Minibinder design against an Auriculariales DRBM domain-containing protein

Target sequence (possibly one domain of the full protein): MTNGIDRGNPSEQYAMLLHNELQRRGCLNALRWDDTPNGVRHAPAWFSICYINNVEYGRCVSLTKQAARNEAARQALRQLGWNV

Starting binder, 93 residues: MSLRIRLVSRDPKSAAIALGELGYHIRRRDIDFTSTPRLLPSGELEAVVVVEPEGPPSPEIRRELERLAASAARLFRRLRREGYRFRFEIVVR

A model of the two together, with the target as the first chain:
């Protein structure tokens, strides 16, 4: 029997990759996150929206805030066409 | 052998409630799982949860996965009766 863990993988650091690329381009101040927890008080899930210059570039629901942000950031990187 | 649970909703609150409750159910059983979030082309939010026990397939493992599937189905039907808007698929293979 193992602990019931949602096992992420190391390649799912898209939020950090998006942050760093925006910083490299001098546009980090354009990035904004909207994160909303919902659910039972001891087990919320998260809805996150990625905004760049007030335009939505990704959204996702996941069991952790970081997982939701990573998927929303992946969507943003793909829409922007940035190979990071 | 695996249990695959797919949740889909246009309503972020409904999606989060269903996913959070499912996660709590699985964590209480100390069962490892993977969770894959996506945004569908329709604009709907999707989460796919997969439970894949270690070791070779056995009738006992299948029965345990079927029990978990039944529990998840009861949970989701209850949540839908409470007014949460989502659809789900549950498959044991």
């Amino acid at each position: 029997m193992t602990n019931g863990i949602d096992r992420g993988n190391p390649s799912e650091q898209y939020a950090m990759l998006l942050h760093n690329e925006l910083q490299r381009r001098g546009c980090l101040n354009a990035l904004r996150w909207d994160d909303t927890p919902n659910g039972v008080r001891h087990a919320p899930a998260w809805f996150s929206i990625c905004y760049i210059n007030n335009v939505e570039y990704g959204r996702c629901v996941s069991l952790t805030k970081q997982a939701a942000r990573n998927e929303a950031a992946r969507q943003a990187l793909r829409q922007l066409g940035w190979n990071v | 052998m695996s249990l695959r649970i797919r949740l889909v909703s246009r309503d972020p609150k409904s999606a989060a409630i269903a996913l959070g409750e499912l996660g709590y159910h699985i964590r209480r059983r100390d069962i490892d799982f993977t969770s894959t979030p996506r945004l569908l082309p329709s604009g709907e939010l999707e989460a796919v949860v997969v439970v894949e026990p270690e070791g070779p397939p056995s009738p006992e493992i299948r029965r345990e996965l079927e029990r978990l599937a039944a529990s998840a189905a009861r949970l989701f039907r209850r949540l839908r009766r409470e007014g949460y808007r989502f659809r789900f698929e549950i498959v044991v293979r």

The site centres on the target's strand residues Phe47 and Arg59 to Ser62, with Leu63 just beyond. Around them lie the loop from Asn38 to Ala45, the N-terminal segment, and Glu71 and Gln75 on a helix. The binder meets this surface with its first helix, the following loop and its second and third strands.

All structures and binding outcomes here are computer predictions, not measurements. Each design is compared with the parent, the best design up to that point, and changes always refer to binder residues.

Design 1. Ala16→Ser + Leu45→Ala. Ala16, in the first helix, rests against target Asn38 and Ala45, while Leu45, on the third strand, covers target Phe47, Arg59, Cys60 and Val61. The design is expected to be a much weaker binder, and the parent stays. No reliable binding arrangement emerges. Lost hydrophobic cover at 45 or a hydroxyl in close quarters at 16 could each be responsible.

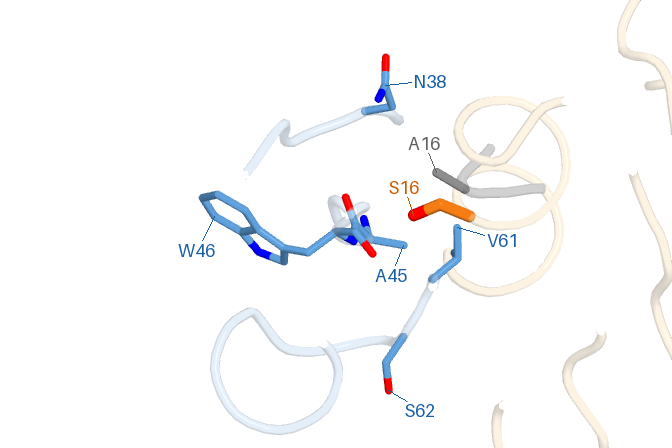
Ala16→Ser overlaid on the parent's pose near target Asn38 and Ala45, with the old side chain gray, the new one orange and target residues blue. In every panel, a dashed line is a polar contact in that particular model; the discussion ignores those that don't recur across predictions.

Design 2. Lys13→Leu. This first-helix lysine only grazes target Asn38. A weaker binder is expected, so the change is dropped. Leu13 finds no lasting partner. Binder Asp32 gains a hydrogen bond to the backbone of target Ile5, but Ala16 and Ile17 lose their packing on target Ala45 and Gly39, suggesting a small shift of the helix.

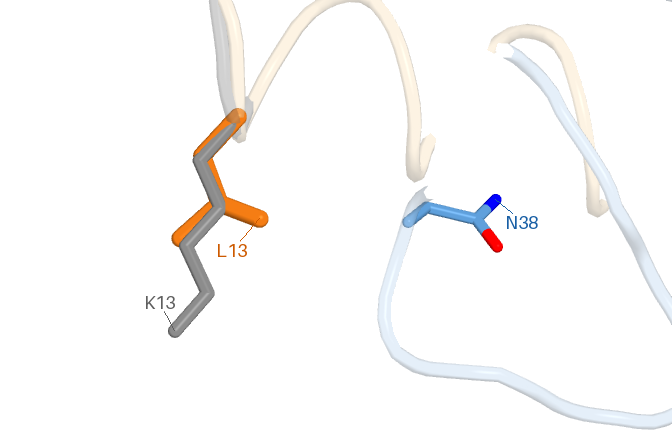
Lys13→Leu beside target Asn38.

Design 3. Ala16→Leu. The alanine's methyl group lies against target Asn38 and Ala45. With this change alone, the design is expected to bind much more weakly and is discarded. The model cannot place it with confidence. The helix probably sits too close to the target loop here to admit a leucine.

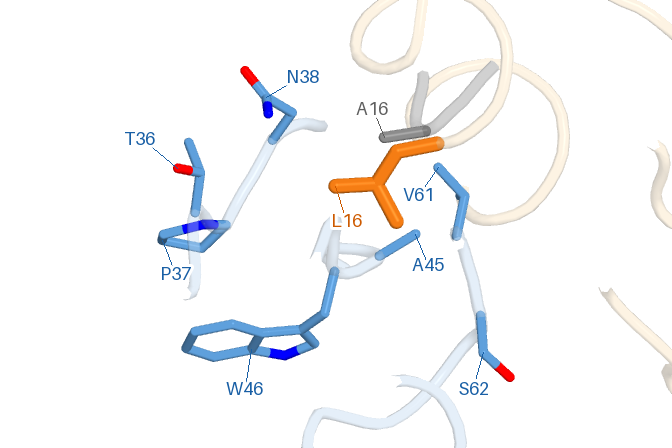
Ala16→Leu overlaid on the parent's pose, among target Asn38, Ala45, Trp46 and Val61.

Design 4. Phe33→Ile. From the binder's loop, Phe33 packs against target Gly4 and Leu63, and its backbone hydrogen-bonds to that of target Ile5. The result is expected to be a much weaker binder, and the parent is kept. Ile33 retains only the Leu63 contact, and binder Ala16 slips off target Ala45. A shorter, β-branched side chain seems a poor substitute for the broad ring, despite being hydrophobic.

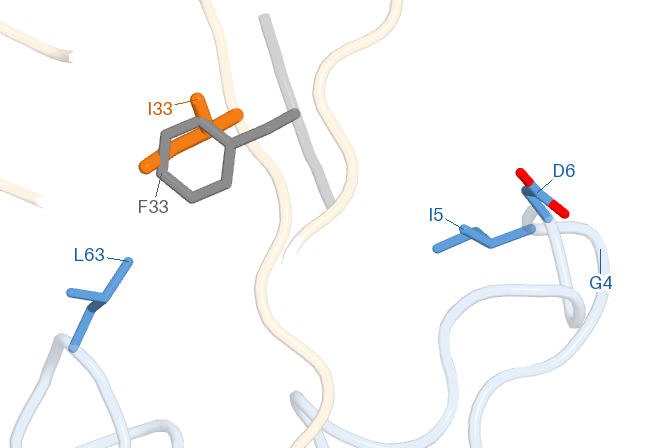
Phe33→Ile with target Gly4, Ile5, Asp6 and Leu63.

Design 5. Ala15→Phe + Ala16→Phe + Leu19→Asn + Asp32→Glu. Ala15 touches target Val61, and Ala16 touches target Asn38 and Ala45. Leu19 spans target Ala45 and Val61 to Leu63, while Asp32 forms a salt bridge with target Arg7. Much weaker binding is predicted, and nothing carries forward. There is no dependable complex to inspect. Crowding at 16 would agree with design 3, but a polar amide on the hydrophobic patch at 19 is also suspect.

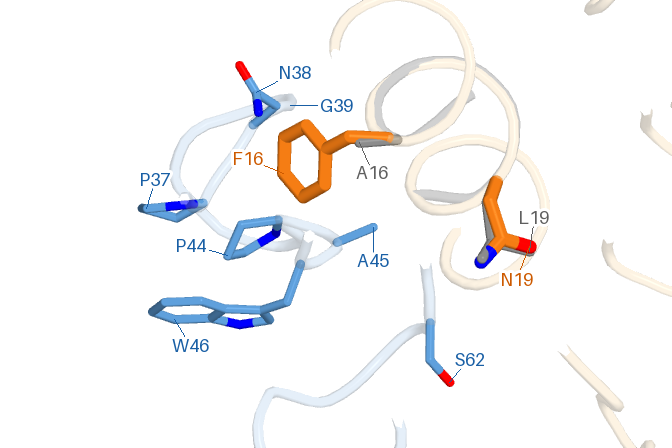
Ala16→Phe and Leu19→Asn overlaid on the parent's pose, near target Asn38, Ala45 and Ser62.

Design 6. Ala15→Trp + Gly20→Glu + Ile31→Leu + Phe33→Gln. Ala15 contacts target Val61, Gly20 skims target Ala43, Ala45 and Leu63, and Ile31 brushes target Asn3. Phe33 lies against target Gly4 and Leu63. This combination is expected to be a much weaker binder and is set aside. Its docking is uncertain. Added bulk on the helix face and loss of the ring at 33 are both plausible causes.

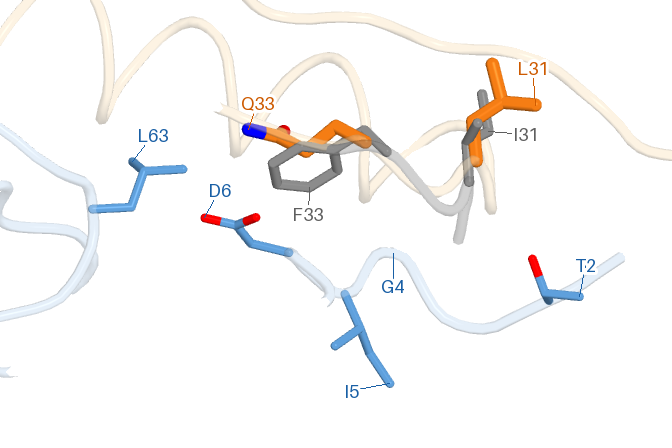
Phe33→Gln and Ile31→Leu overlaid on the parent's pose, near target Gly4, Ile5 and Leu63.

Design 7. Ala16→Leu + Ile17→Leu + Asp30→Thr + Leu45→Phe. Ala16 meets target Asn38 and Ala45, and Ile17 meets target Asn38 and Gly39. Asp30 has no regular partner, and Leu45 covers the target's strands. The parent stays, as the design is expected to be a much weaker binder. No convincing pose is found. Leu16 did as much by itself in design 3, so little can be learned about the other changes.

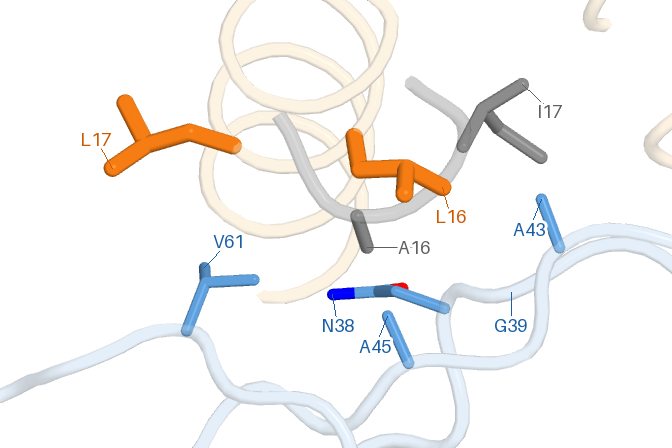
Ala16→Leu and Ile17→Leu near target Asn38, Gly39 and Ala45.

Design 8. Ala15→Leu + Phe76→Leu. Ala15 packs against target Val61, whereas Phe76, in the second helix, makes no lasting target contact. The design is expected to be a stronger binder and becomes the parent. Leu15 still meets Val61, and Leu76 stays off the interface. Binder Ala16 and Leu19 lose contact with target Ala45, as does Leu45 with target Cys60. Leucine may cover the valine more fully, though an effect of Leu76 on the binder's own packing cannot be excluded.

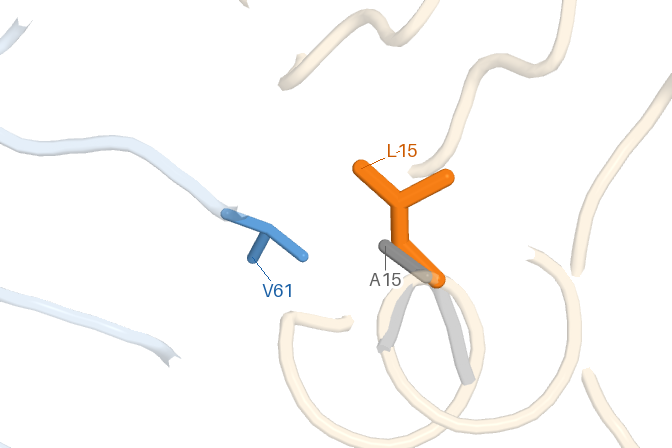
Ala15→Leu against target Val61.

Design 9. Ala16→Leu + Glu21→Asp. In the new parent, Ala16 packs on target Asn38, and Glu21, further along the helix, lightly touches target Val40. A much weaker binder is expected, and neither change is kept. The model settles on no trustworthy complex. Position 16 apparently still lacks room for leucine, which masks any effect of Asp21.

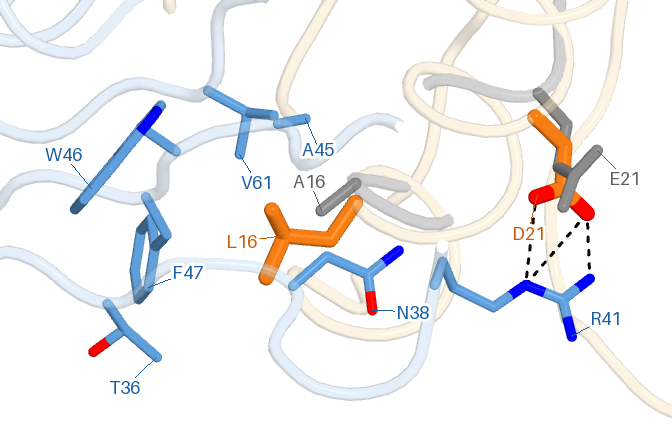
Ala16→Leu and Glu21→Asp with target residues including Asn38, Arg41 and Ala45.

Design 10. Pro37→Gly. This second-strand proline packs against target Cys60, Ser62 and Glu71. The glycine version is expected to be a stronger binder and takes over as parent. Gly37 only skims target Cys60, Val61 and Glu71. However, binder Ala16 regains target Ala45 and Leu45 regains target Cys60, while Ile17 leaves target Gly39. Removing the rigid ring may let the neighbouring surfaces settle together better.

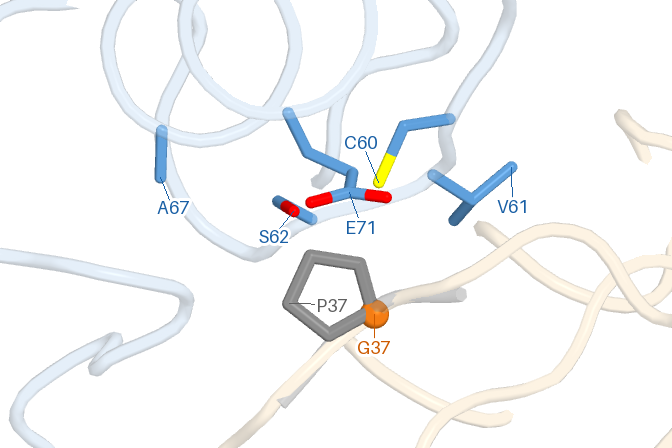
Pro37→Gly near target Cys60, Val61, Ser62 and Glu71.

Design 11. Ile17→Thr + Thr36→Glu + Ala47→Val + Ile61→Val. Ile17 packs on target Asn38, and Thr36, on the second strand, grazes target Asp6 and Arg7. Neither Ala47, on the third strand, nor Ile61, in the second helix, has a steady target partner. Together the changes are expected to give a stronger binder, and all carry forward. Binder Val47 now reaches target Val61, Thr17 just brushes target Asn38 and Val40, and binder Glu36 and Val61 make no lasting contact. The backbone of Ala16 hydrogen-bonds to target Asn38, replacing packing there by Lys13 and Ala16. Glu21 hydrogen-bonds to target His42, and Tyr24 picks up target Ala43. Both the hydrophobic packing and the hydrogen bonds could help, but no change can be credited alone.

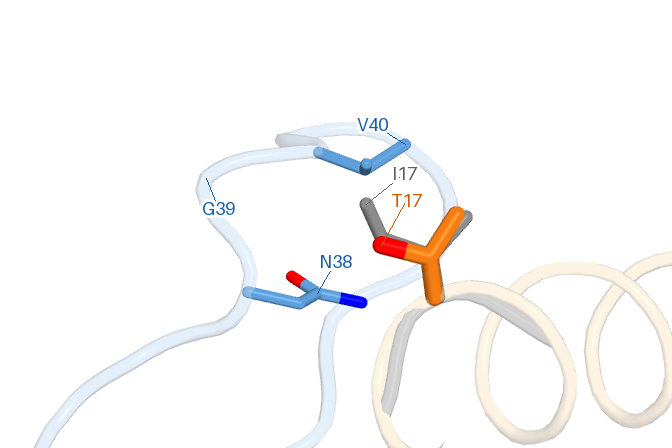
Ile17→Thr beside target Asn38, Gly39 and Val40.

Design 12. Tyr24→Glu. The tyrosine, in the first helix, lies against target His42 and Ala43. Its replacement is expected to make a weaker binder, so the parent stands. Glu24 hardly reaches either residue. Binder residues 13, 16 and 17 gain packing on target Asn38 or Gly39, but Ala16 loses its backbone hydrogen bond. A flat aromatic ring probably covers this loop better than a flexible, charged side chain.

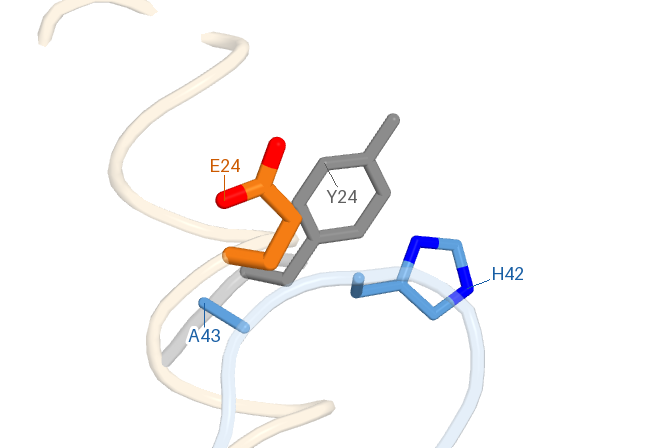
Tyr24→Glu with target His42 and Ala43.

Design 13. Thr17→Gly + Ile26→Leu + Glu36→Thr + Leu76→Phe. Thr17 lightly touches target Asn38 and Val40, and the others have no regular target contact. The design is expected to be a weaker binder and is not kept. Gly17 grazes target Asn38 and Gly39, while the other new residues stay clear. Binder Ser35 gains a hydrogen bond to target Asp6, but those to target Asn38 and His42 disappear. Glycine may loosen the helix that presents them, although its effect is not isolated.

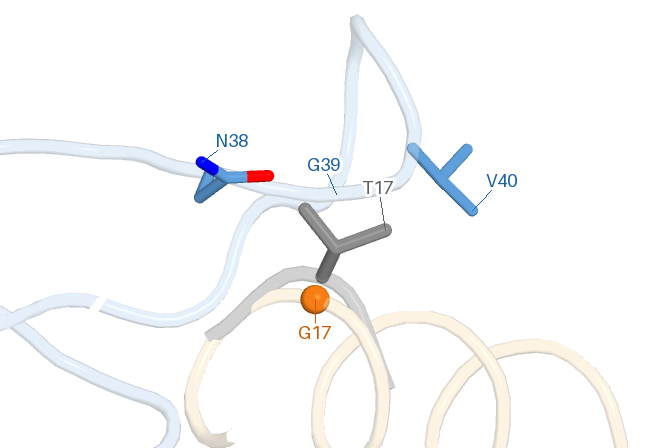
Thr17→Gly near target Asn38, Gly39 and Val40.

Design 14. Thr34→Glu + Leu39→Glu. Both are on the second strand, where Thr34 packs on target Ile5 and Leu39 on target Arg59 and Gln75. Binding is predicted to be much weaker, leaving the parent in place. Glu34 loses Ile5, and Glu39 touches only Arg59, without forming a salt bridge. Binder Lys13 picks up target Asn38. The lost nonpolar packing likely matters more than an acid near the arginine, though either change could dominate.

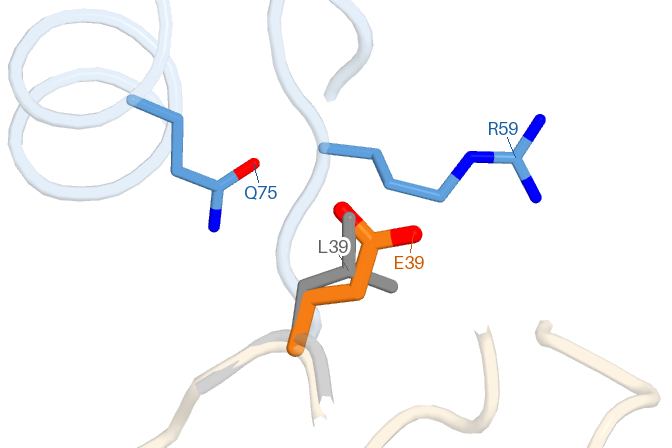
Leu39→Glu with target Arg59 and Gln75.

Design 15. Arg27→Gln + Leu45→Trp. Arg27, in the first helix, brushes target Asn3, and Leu45 sits against target Phe47, Arg59 and Cys60. This design is expected to be a much weaker binder and is dropped. It cannot be docked reliably. Since Arg27 is peripheral, the likelier cause is an indole too large for the leucine's space.

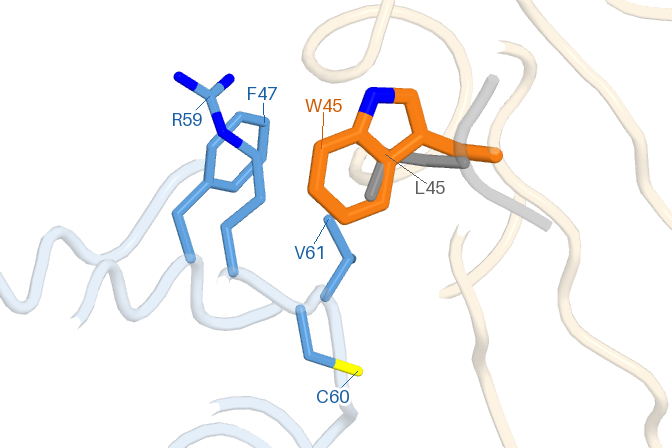
Leu45→Trp among target Phe47, Arg59, Cys60 and Val61.

Design 16. Pro12→Gln + Leu19→Asn + Phe33→Val + Leu45→Ala. Pro12 packs on target Phe47, Leu19 on target Val61 to Leu63, Phe33 on target Leu63, and Leu45 on target Phe47, Arg59 and Cys60. A much weaker binder is expected, and the parent remains. No credible pose results, probably because hydrophobic contact is stripped from across the interface at once.

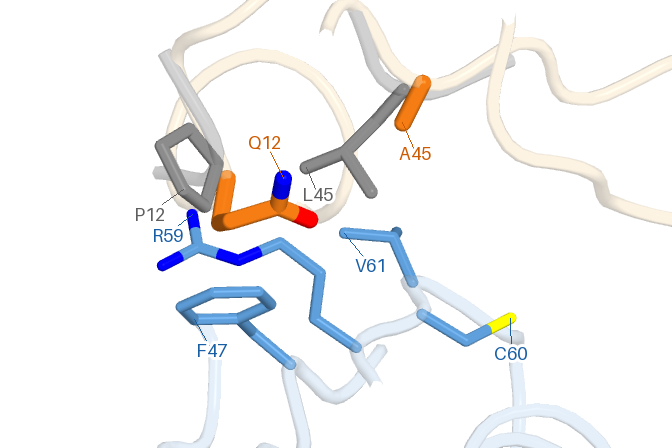
Pro12→Gln and Leu45→Ala overlaid on the parent's pose, with target Phe47, Arg59, Cys60 and Val61.

The best overall is design 11, which carries Ala15→Leu + Ile17→Thr + Thr36→Glu + Pro37→Gly + Ala47→Val + Ile61→Val + Phe76→Leu. It is expected to be a much stronger binder than the start, and its interface is modelled with confidence.

Final binder: MSLRIRLVSRDPKSLATALGELGYHIRRRDIDFTSEGRLLPSGELEVVVVVEPEGPPSPEVRRELERLAASAARLLRRLRREGYRFRFEIVVR

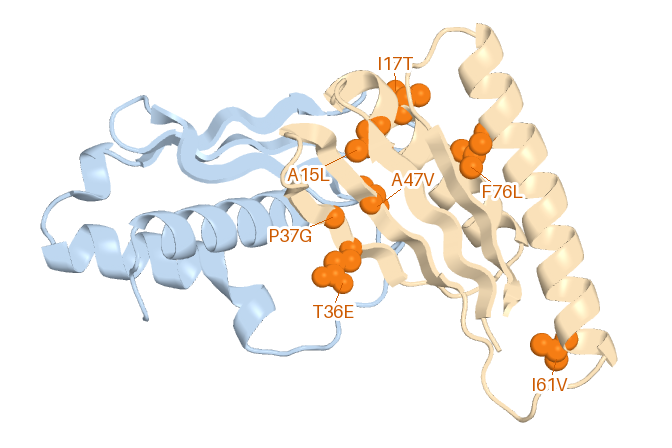
The final complex, with the target pale blue, the binder pale orange and side chains that differ from the start as orange spheres.

The predictions favor nonpolar cover of the target's strands and Leu63. Binder Leu15, Leu19 and Val47 gather around target Val61, Pro12 and Leu45 meet target Phe47, and Leu39 lies on target Arg59 and Gln75. Every design that replaces Leu19, Leu39 or Leu45 is predicted to bind much more weakly, though always with other changes present.

At the edges, the predictions favor aromatic rings: binder Phe33 against target Leu63, and Tyr24 against target His42 and Ala43. Hydrogen bonds from the Ala16 backbone to target Asn38 and from Glu21 to target His42 accompany the best design. Small residues suit the close approaches, with alanine preferred to leucine at binder position 16 and glycine to proline at 37. The changes to avoid are bulk at 16, loss of either aromatic ring and, less certainly, resizing Leu45 or putting polar or charged side chains at 19, 34 and 39.